# A minibinder on the helices and strand of a fungal NAD(P)-binding protein

The binder covered a largely hydrophobic helical surface, dotted with basic side chains, and the edge of a neighbouring β-strand. The target was an NAD(P)-binding protein from Agaricomycetes, and the binder was an 87-residue chain with two helices and a strand. All structures and binding effects described here, however plausible, were computed rather than measured.

Target sequence: MPSRSSSIAIVTGAAQGIGQSIALRLAQDGLDVAVNDLPEKDVQLQEVVHQIQAAGRRSIAVAADVSDEEGVRKMIAQTVRRLGGLDVVSHSVTHKVGYLSVSTQDWDRMMSVNLRGVMLCYKYAAIQMIKQGRGGRILGKYLRRSVVRLIIQYTISRCILNIREKG

Starting binder: DDDSEEFIEEFEEKLDAFFEKADKKLSDAVAKFMEFIEDGDGDGDGDEAEEKFEEVIANFDKFIKAFAKLLKKLIKDKGIKVEIEIV

The two are predicted to dock like this:
Amino acid sequence: MPSRSSSIAIVTGAAQGIGQSIALRLAQDGLDVAVNDLPEKDVQLQEVVHQIQAAGRRSIAVAADVSDEEGVRKMIAQTVRRLGGLDVVSHSVTHKVGYLSVSTQDWDRMMSVNLRGVMLCYKYAAIQMIKQGRGGRILGKYLRRSVVRLIIQYTISRCILNIREKG
Amino acid sequence: DDDSEEFIEEFEEKLDAFFEKADKKLSDAVAKFMEFIEDGDGDGDGDEAEEKFEEVIANFDKFIKAFAKLLKKLIKDKGIKVEIEIV
Repeated sequence: MPSRSSSIAIVTGAAQGIGQSIALRLAQDGLDVAVNDLPEKDVQLQEVVHQIQAAGRRSIAVAADVSDEEGVRKMIAQTVRRLGGLDVVSHSVTHKVGYLSVSTQDWDRMMSVNLRGVMLCYKYAAIQMIKQGRGGRILGKYLRRSVVRLIIQYTISRCILNIREKG
Repeated sequence: DDDSEEFIEEFEEKLDAFFEKADKKLSDAVAKFMEFIEDGDGDGDGDEAEEKFEEVIANFDKFIKAFAKLLKKLIKDKGIKVEIEIV
């Protein structure tokens, strides 16, 4: 009897933080997971791969800069070739710029990651899902609203802590 | 099938056209912000600089949401269910 295919996920920004947590959670939910981050994060990516494999799922590291169109194409192609398809994309890569950090290079990087990188990842994920014909899920981290929501919740909690500390 | 290849070509063209338009508008907004910071007393008035910065960031959010909406519309025409959620 042939085995059932497992669902396949890509998580970008998976070397640390929220992206790492999402990759590990998807593995616990029974998905095979390709983990992506910048090439300089390869050591951290391999650690995540090891954790996913220890949890009994397949995993690969697919290092790429999401602002590089060919890098995104290769990331998806490698995931399909090595894991068998693509059903979920969780995109967590962002590049923050403060108004006090006004260099042209910072702004160029912000444009490359937060606009081009998002659009490339969503475009090529959607193309692969269209080719497969079984649908899928694309989840993106909202650049400003996710941060704003967390800040509001954090501020409320800190006000409560300050009252208790003074009282 | 053969229609899927033609659909994907048109899909790419529409998304690339949207990206080029968004990139130009956002690049222009960033350039205006950079000129504001470089030209004057912007260093001395943090409130106005922060307001203009937030306006640029709000435009990014607006275009990303519009891009996701365009994706949903185009994929729906193919009859494939892809959930797209920006959190």

Each mutant was made from, and compared with, the working design, meaning the best binder up to that point.

## The strand and its helical flanks

The mutant with leucine in place of Phe7, alanine for Ile64 and serine for Val82 looked like a far worse binder in the model. Positions 7 and 64 lost their hold on target Ile130, Leu115 and Val118. In a shifted pose, Ser82 hydrogen-bonded to the backbone of target Gly133, whereas valine had nestled against Met129 and Ile138.

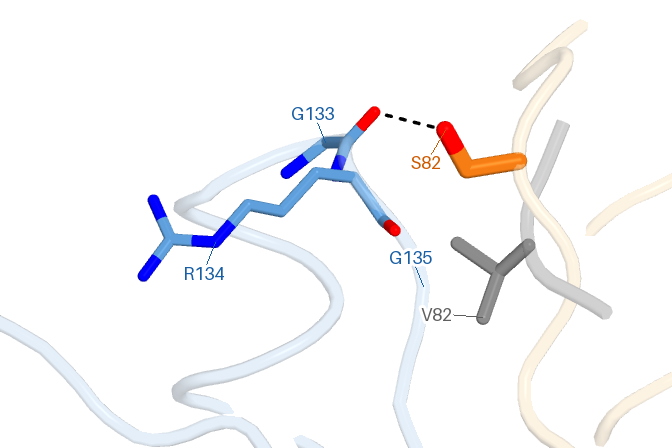
Serine (new side chain, orange) for Val82 (old, gray, overlaid on the new pose), beside target Gly133, Arg134 and Gly135 (blue). The close-ups each come from a single predicted structure, whose polar contacts are dashed; the text goes by what most predictions agree on, which may be fewer bonds.

With tryptophan in place of Phe18, glutamine for Val82 and lysine for Glu85, predicted binding came out far weaker. The pose moved, Trp18 missed target Met119, and Lys85 paired further back along the target strand. Gln82 gave up target Met129 and Ile138, unlikely partners for a polar amide.

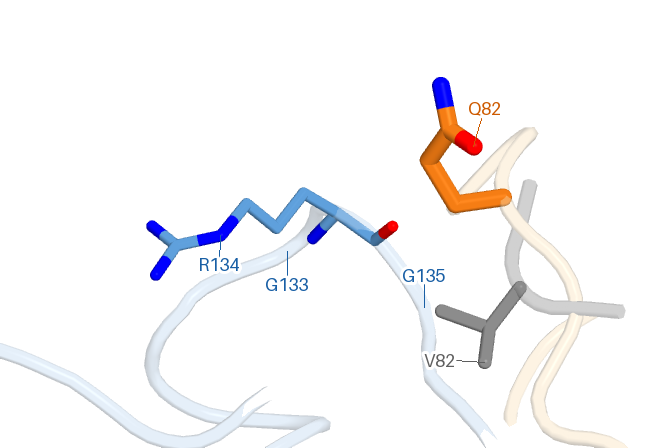
Glutamine for Val82, beside target Gly133, Arg134 and Gly135.

There was reason to expect that leucine in place of Phe7 and tryptophan for Phe18 would weaken binding. Neither kept its phenylalanine's contact, with target Ile130 and Met119 respectively. The smaller loss here suggested that other swaps had added to the earlier ones.

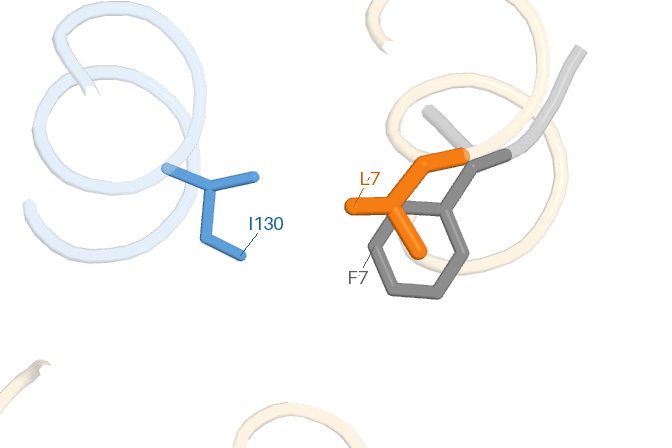
Leucine for Phe7, with target Ile130.

Aspartate in place of Leu26, tryptophan for Asp61 and tyrosine for Val82 sent predicted binding sharply down. The binder shifted, with Asp26 setting a charge against nonpolar target Leu115 and Met119. Position 61 lost its hydrogen bond to target Tyr142, and Tyr82 missed target Met129 and Ile138.

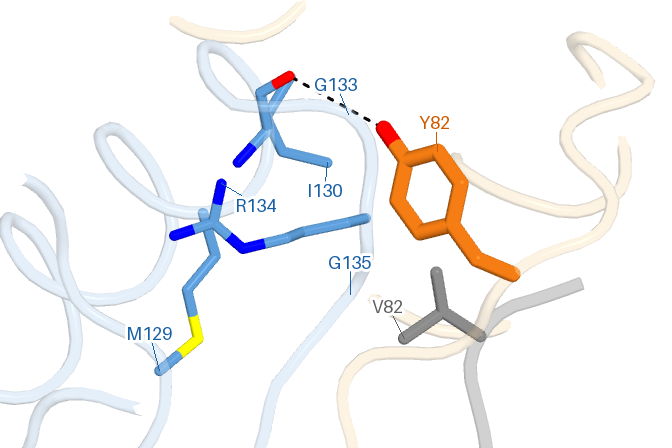
Tyrosine for Val82, with target Met129, Ile130 and Gly133 to Gly135.

## The face of the binder's second helix

The binder with glutamate in place of Asp23, alanine for Phe53 and tryptophan for Phe60 was predicted to bind more avidly, and became the working design. Phe53 had covered target Val97 to Tyr99 and Trp107; in the new pose, Ala53 met target Ile152. Trp60 kept target Met111 and Leu115 and added Asn114 and Arg144, while Glu23 only grazed the surface. Redistributing bulk may have reseated the helix, though no swap was isolated.

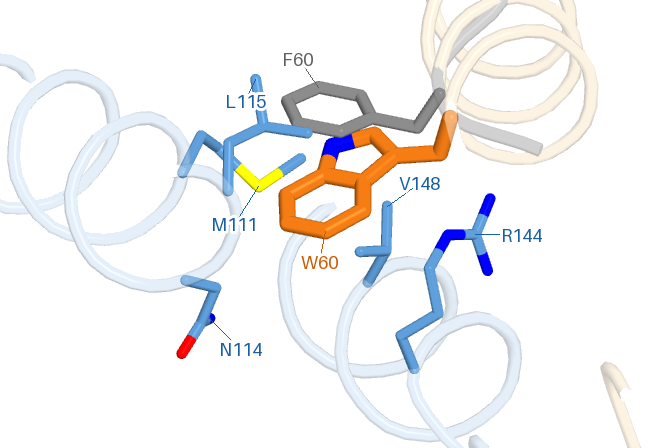
Tryptophan for Phe60, among target Met111, Asn114, Leu115 and Arg144.

The mutant with glutamate in place of Gly40 and lysine for Ala53 looked neither better nor worse in the model and was set aside. Glu40 turned a glancing loop contact into a salt bridge with target Lys166, and Lys53 exchanged target Ile152 for Ile151. Salt bridges often add little where water competes.

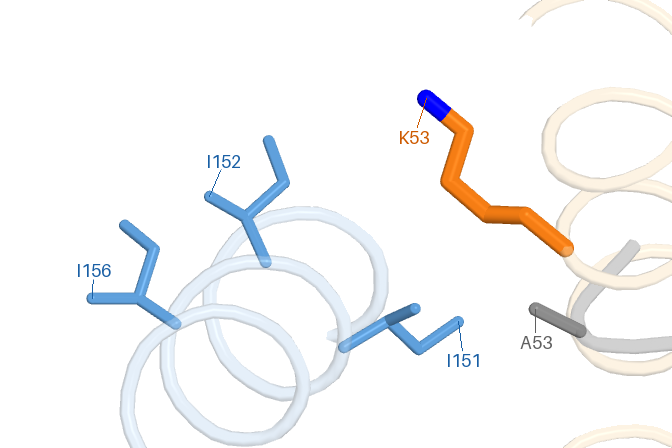
Lysine for Ala53, with target Ile151, Ile152 and Ile156.

With valine in place of Ile64, leucine for Phe67 and proline for Glu85, computed binding came out about equal, and the working design stood. Val64 moved from target Val118 to Tyr142, and Leu67 kept only target Tyr122. Proline, lacking an amide hydrogen, lost the backbone bond to target Gly140. New contacts with target Tyr154 and Arg158 may have compensated.

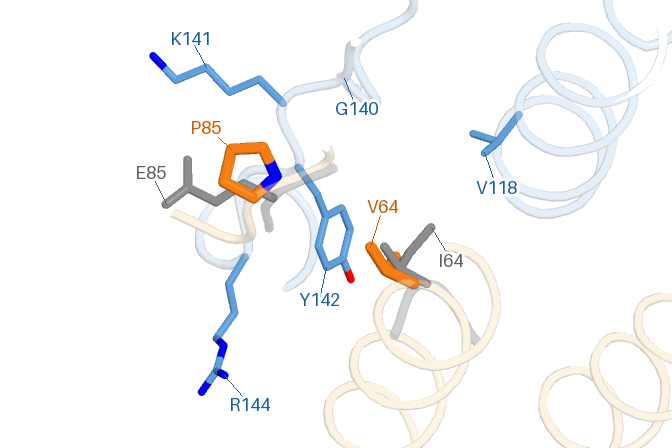
Proline for Glu85 and valine for Ile64, with target Val118, Gly140 and Tyr142.

Phenylalanine in place of Leu26 and tryptophan for Phe67 were expected to make binding weaker. Phe26 reached beyond target Leu115 to Trp107 and Met111, but Trp67 lost target Val118. The larger rings perhaps forced the accompanying shift, in which binder Asp61 lost its salt bridge to target Arg144.

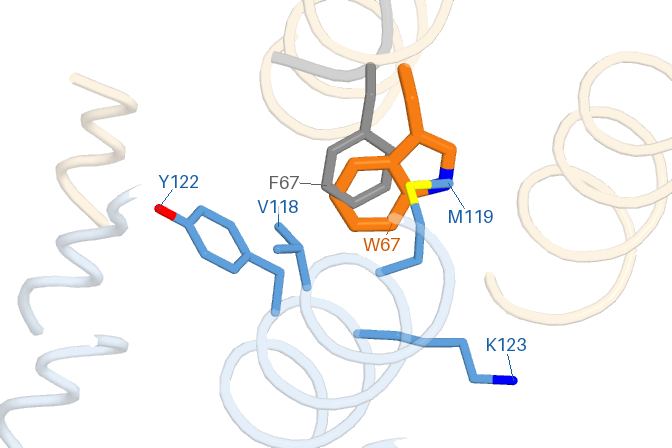
Tryptophan for Phe67, with target Val118, Met119 and Tyr122.

## The rim of the interface

Glutamine in place of Leu15 and leucine for Val87 took predicted binding down. Gln15 hydrogen-bonded to target Lys123, against which leucine had lain. The pose changed, and Leu87 paired with target Gly140 instead of Tyr142 and left Leu143. The new polar bond apparently did not repay the lost packing.

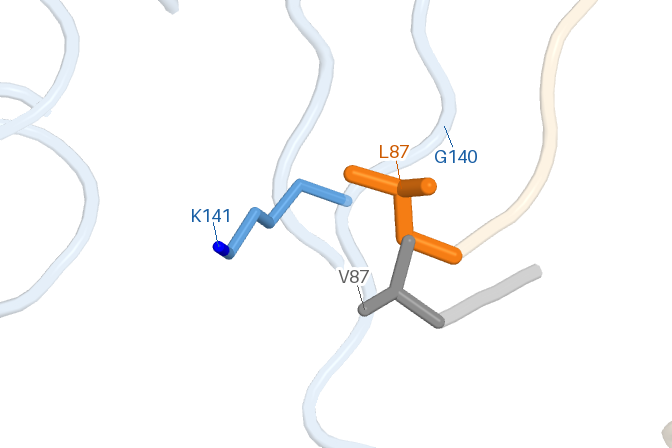
Leucine for Val87, beside target Gly140 and Lys141.

The binder with leucine in place of Ala49 and lysine for Phe63 was predicted to bind less avidly. Alanine had fitted against target Ile156 and phenylalanine against Leu115, but their replacements merely brushed the target. Leucine may have been too large, and lysine too polar.

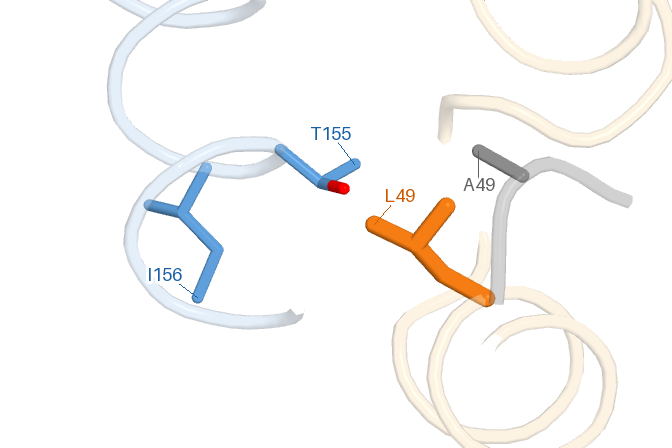
Leucine for Ala49, with target Thr155 and Ile156.

## The middle of the binder's first helix

The mutant with methionine in place of Phe19 and glutamate for Gly46 looked like a better binder in the model, and both swaps were carried forward. Met19 kept target Met119 and traded Leu115 and Arg116 for Leu120. Glu46 reached target Leu161, where glycine had made no lasting contact. Methionine's flexibility or glutamate's greater helix propensity may have favored the adjusted pose.

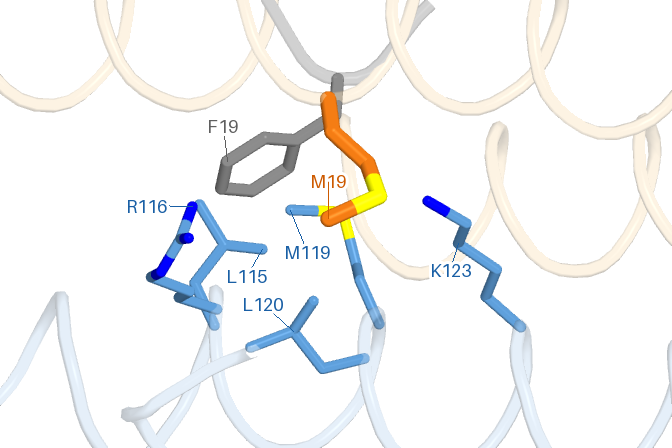
Methionine for Phe19, with target Leu115, Arg116, Met119 and Leu120.

With proline in place of Leu15 and asparagine for Ala22, predicted binding came out far weaker. Pro15 scarcely reached target Lys123, and Asn22 lost a faint contact with target Leu115. Proline probably distorted the helix, since binder Ile8 and Phe11 also left target Ile130.

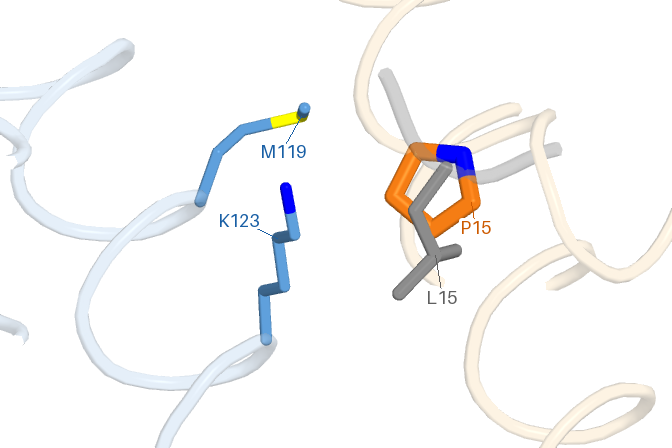
Proline for Leu15, with target Met119 and Lys123.

There was reason to expect that valine in place of Leu15 and methionine for Leu26 would make binding neither stronger nor weaker, and neither was kept. Val15 still lay against target Lys123, and Met26 against target Met111 and Leu115. Both sites seemed to tolerate another modest hydrophobic side chain.

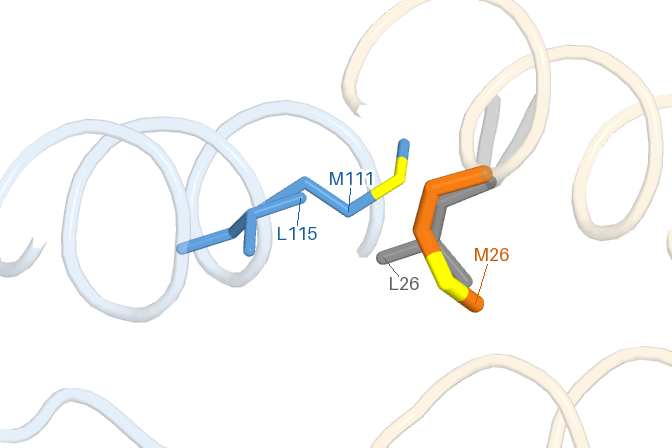
Methionine for Leu26, beside target Met111 and Leu115.

Tyrosine in place of Glu23, with phenylalanine for both Val82 and Val87, lowered predicted binding. Tyr23 forfeited a salt bridge to target Arg116. Phe82 kept target Ile138 but lost Met129, and Phe87 touched target Lys141 without valine's backbone bonds to Gly140 and Tyr142. Compact, β-branched valine probably suited the strand better.

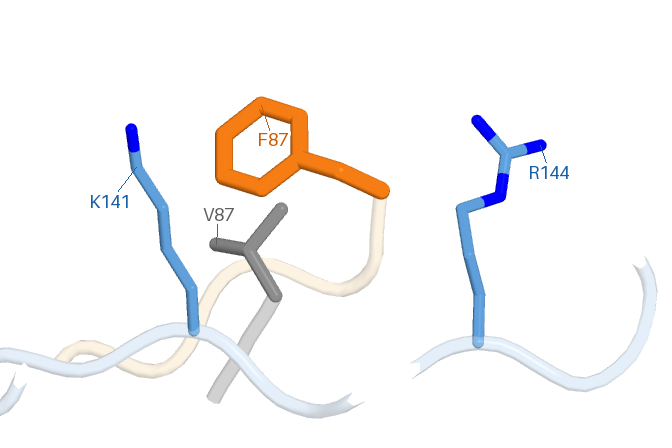
Phenylalanine for Val87, with target Lys141 and Arg144.

## The target's arginine-bearing helix and the Ile130 patch

The binder with tyrosine in place of Ile57, asparagine for Ile64 and lysine for Glu83 was predicted to bind far less avidly. Tyr57 retained isoleucine's partners, target Arg145, Arg149 and Ile152. The likelier costs were polar Asn64 leaving target Leu115 and Val118, and Lys83 reversing a charge that had paired with target Arg137.

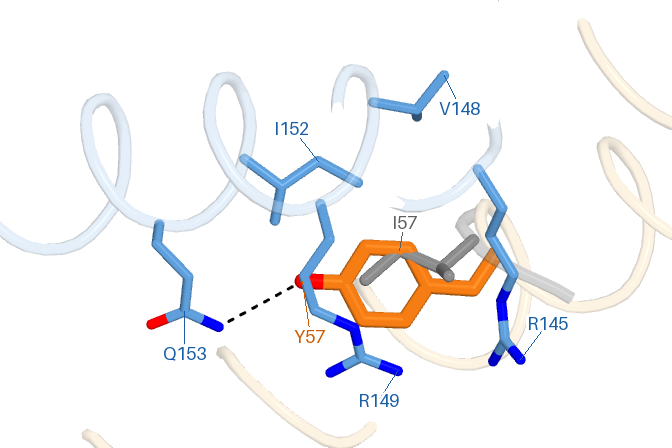
Tyrosine for Ile57, among target Arg145, Val148, Arg149 and Ile152.

The mutant with histidine in place of Leu26, threonine for Ile57 and tryptophan for Ile80 looked like a far worse binder in the model. His26 lost target Met111, Thr57 exchanged isoleucine's partners for target Val148, and Trp80 lost target Gly133. Thinner packing at all these sites was a plausible cause.

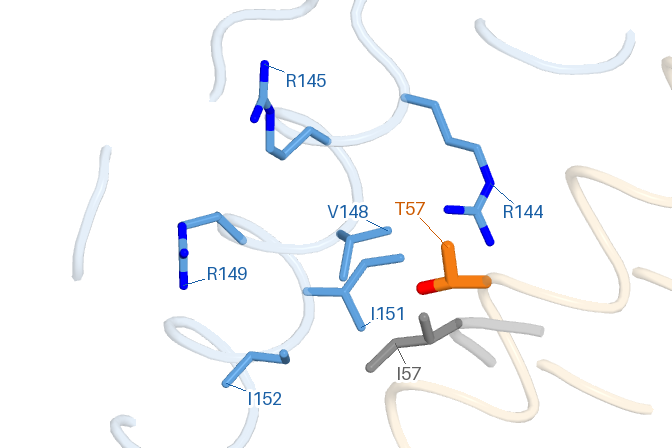
Threonine for Ile57, with target Arg145, Val148, Arg149 and Ile152.

With aspartate in place of Ile8 and glutamine for Glu54, computed binding came out weaker. Short, charged Asp8 abandoned target Ile127, Ile130 and Lys131, and neutral Gln54 could not keep the salt bridge to target Arg149. Either loss might have mattered.

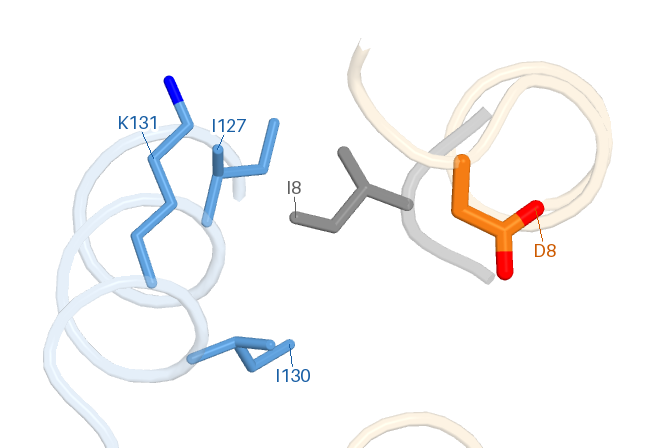
Aspartate for Ile8, with target Ile127, Ile130 and Lys131.

Glutamine in place of Ile57 and arginine for Trp60 were expected to make binding neither stronger nor weaker, and were not adopted. In a shifted pose, Gln57 left the target's arginines and hydrogen-bonded to the backbone of target Val97. Arg60 gave up much of tryptophan's broad packing but bonded to the backbone of target Asn114 and Lys141, which perhaps balanced the loss.

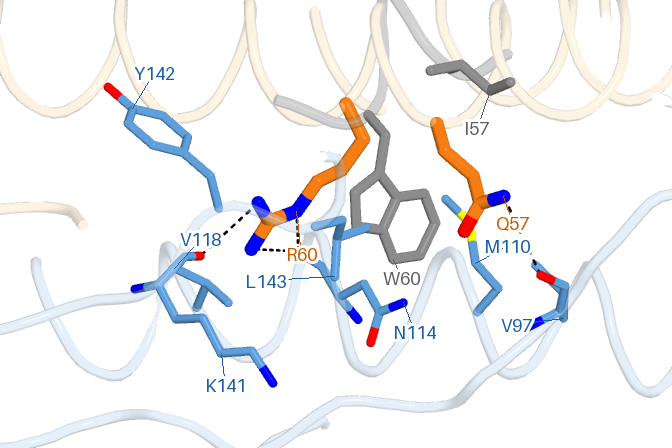
Arginine for Trp60 and glutamine for Ile57, with target Val97, Asn114, Lys141 and Leu143.

## The whole interface

The best design carried Met19, Glu23, Glu46, Ala53 and Trp60. It was predicted to bind far better than the starting binder, with a confidently modelled interface.

Final binder: DDDSEEFIEEFEEKLDAFMEKAEKKLSDAVAKFMEFIEDGDGDGDEDEAEEKAEEVIANWDKFIKAFAKLLKKLIKDKGIKVEIEIV

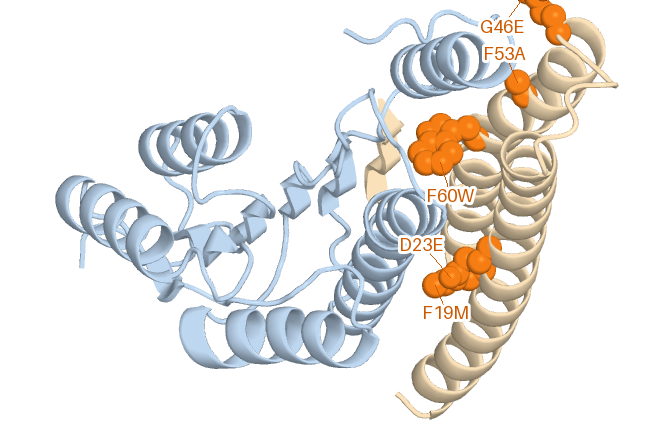
The final complex, with the target pale blue, the binder pale orange and the changed side chains as orange spheres.

The predictions favored a long hydrophobic face on the binder. Phe7, Ile8 and Phe11 covered the patch around target Ile130, Phe18 and Met19 met target Met119, and Ile64 met target Leu115 and Val118. Leucine or valine served at binder position 15, and leucine or methionine at 26. Small Ala49 and Ala53, with Ile57, lined the target helix bearing Ile152 and Ile156. Binder Trp60 packed broadly, although arginine was tolerated there alongside Gln57.

On the binder's strand, the predictions favored valine at 82 and 87, with backbone pairing along target Gly136 to Tyr142. Acidic binder residues at 23, 54, 61 and 83 complemented target Arg116, Arg149, Arg145 and Arg137 respectively.

Because swaps always came in groups, the warnings remained inferences. The predictions disfavored proline within the first helix, polar side chains at binder positions 8, 26, 63, 64 and 82, loss of the acids facing the arginines, and added bulk at 18, 26, 49, 67, 82 or 87.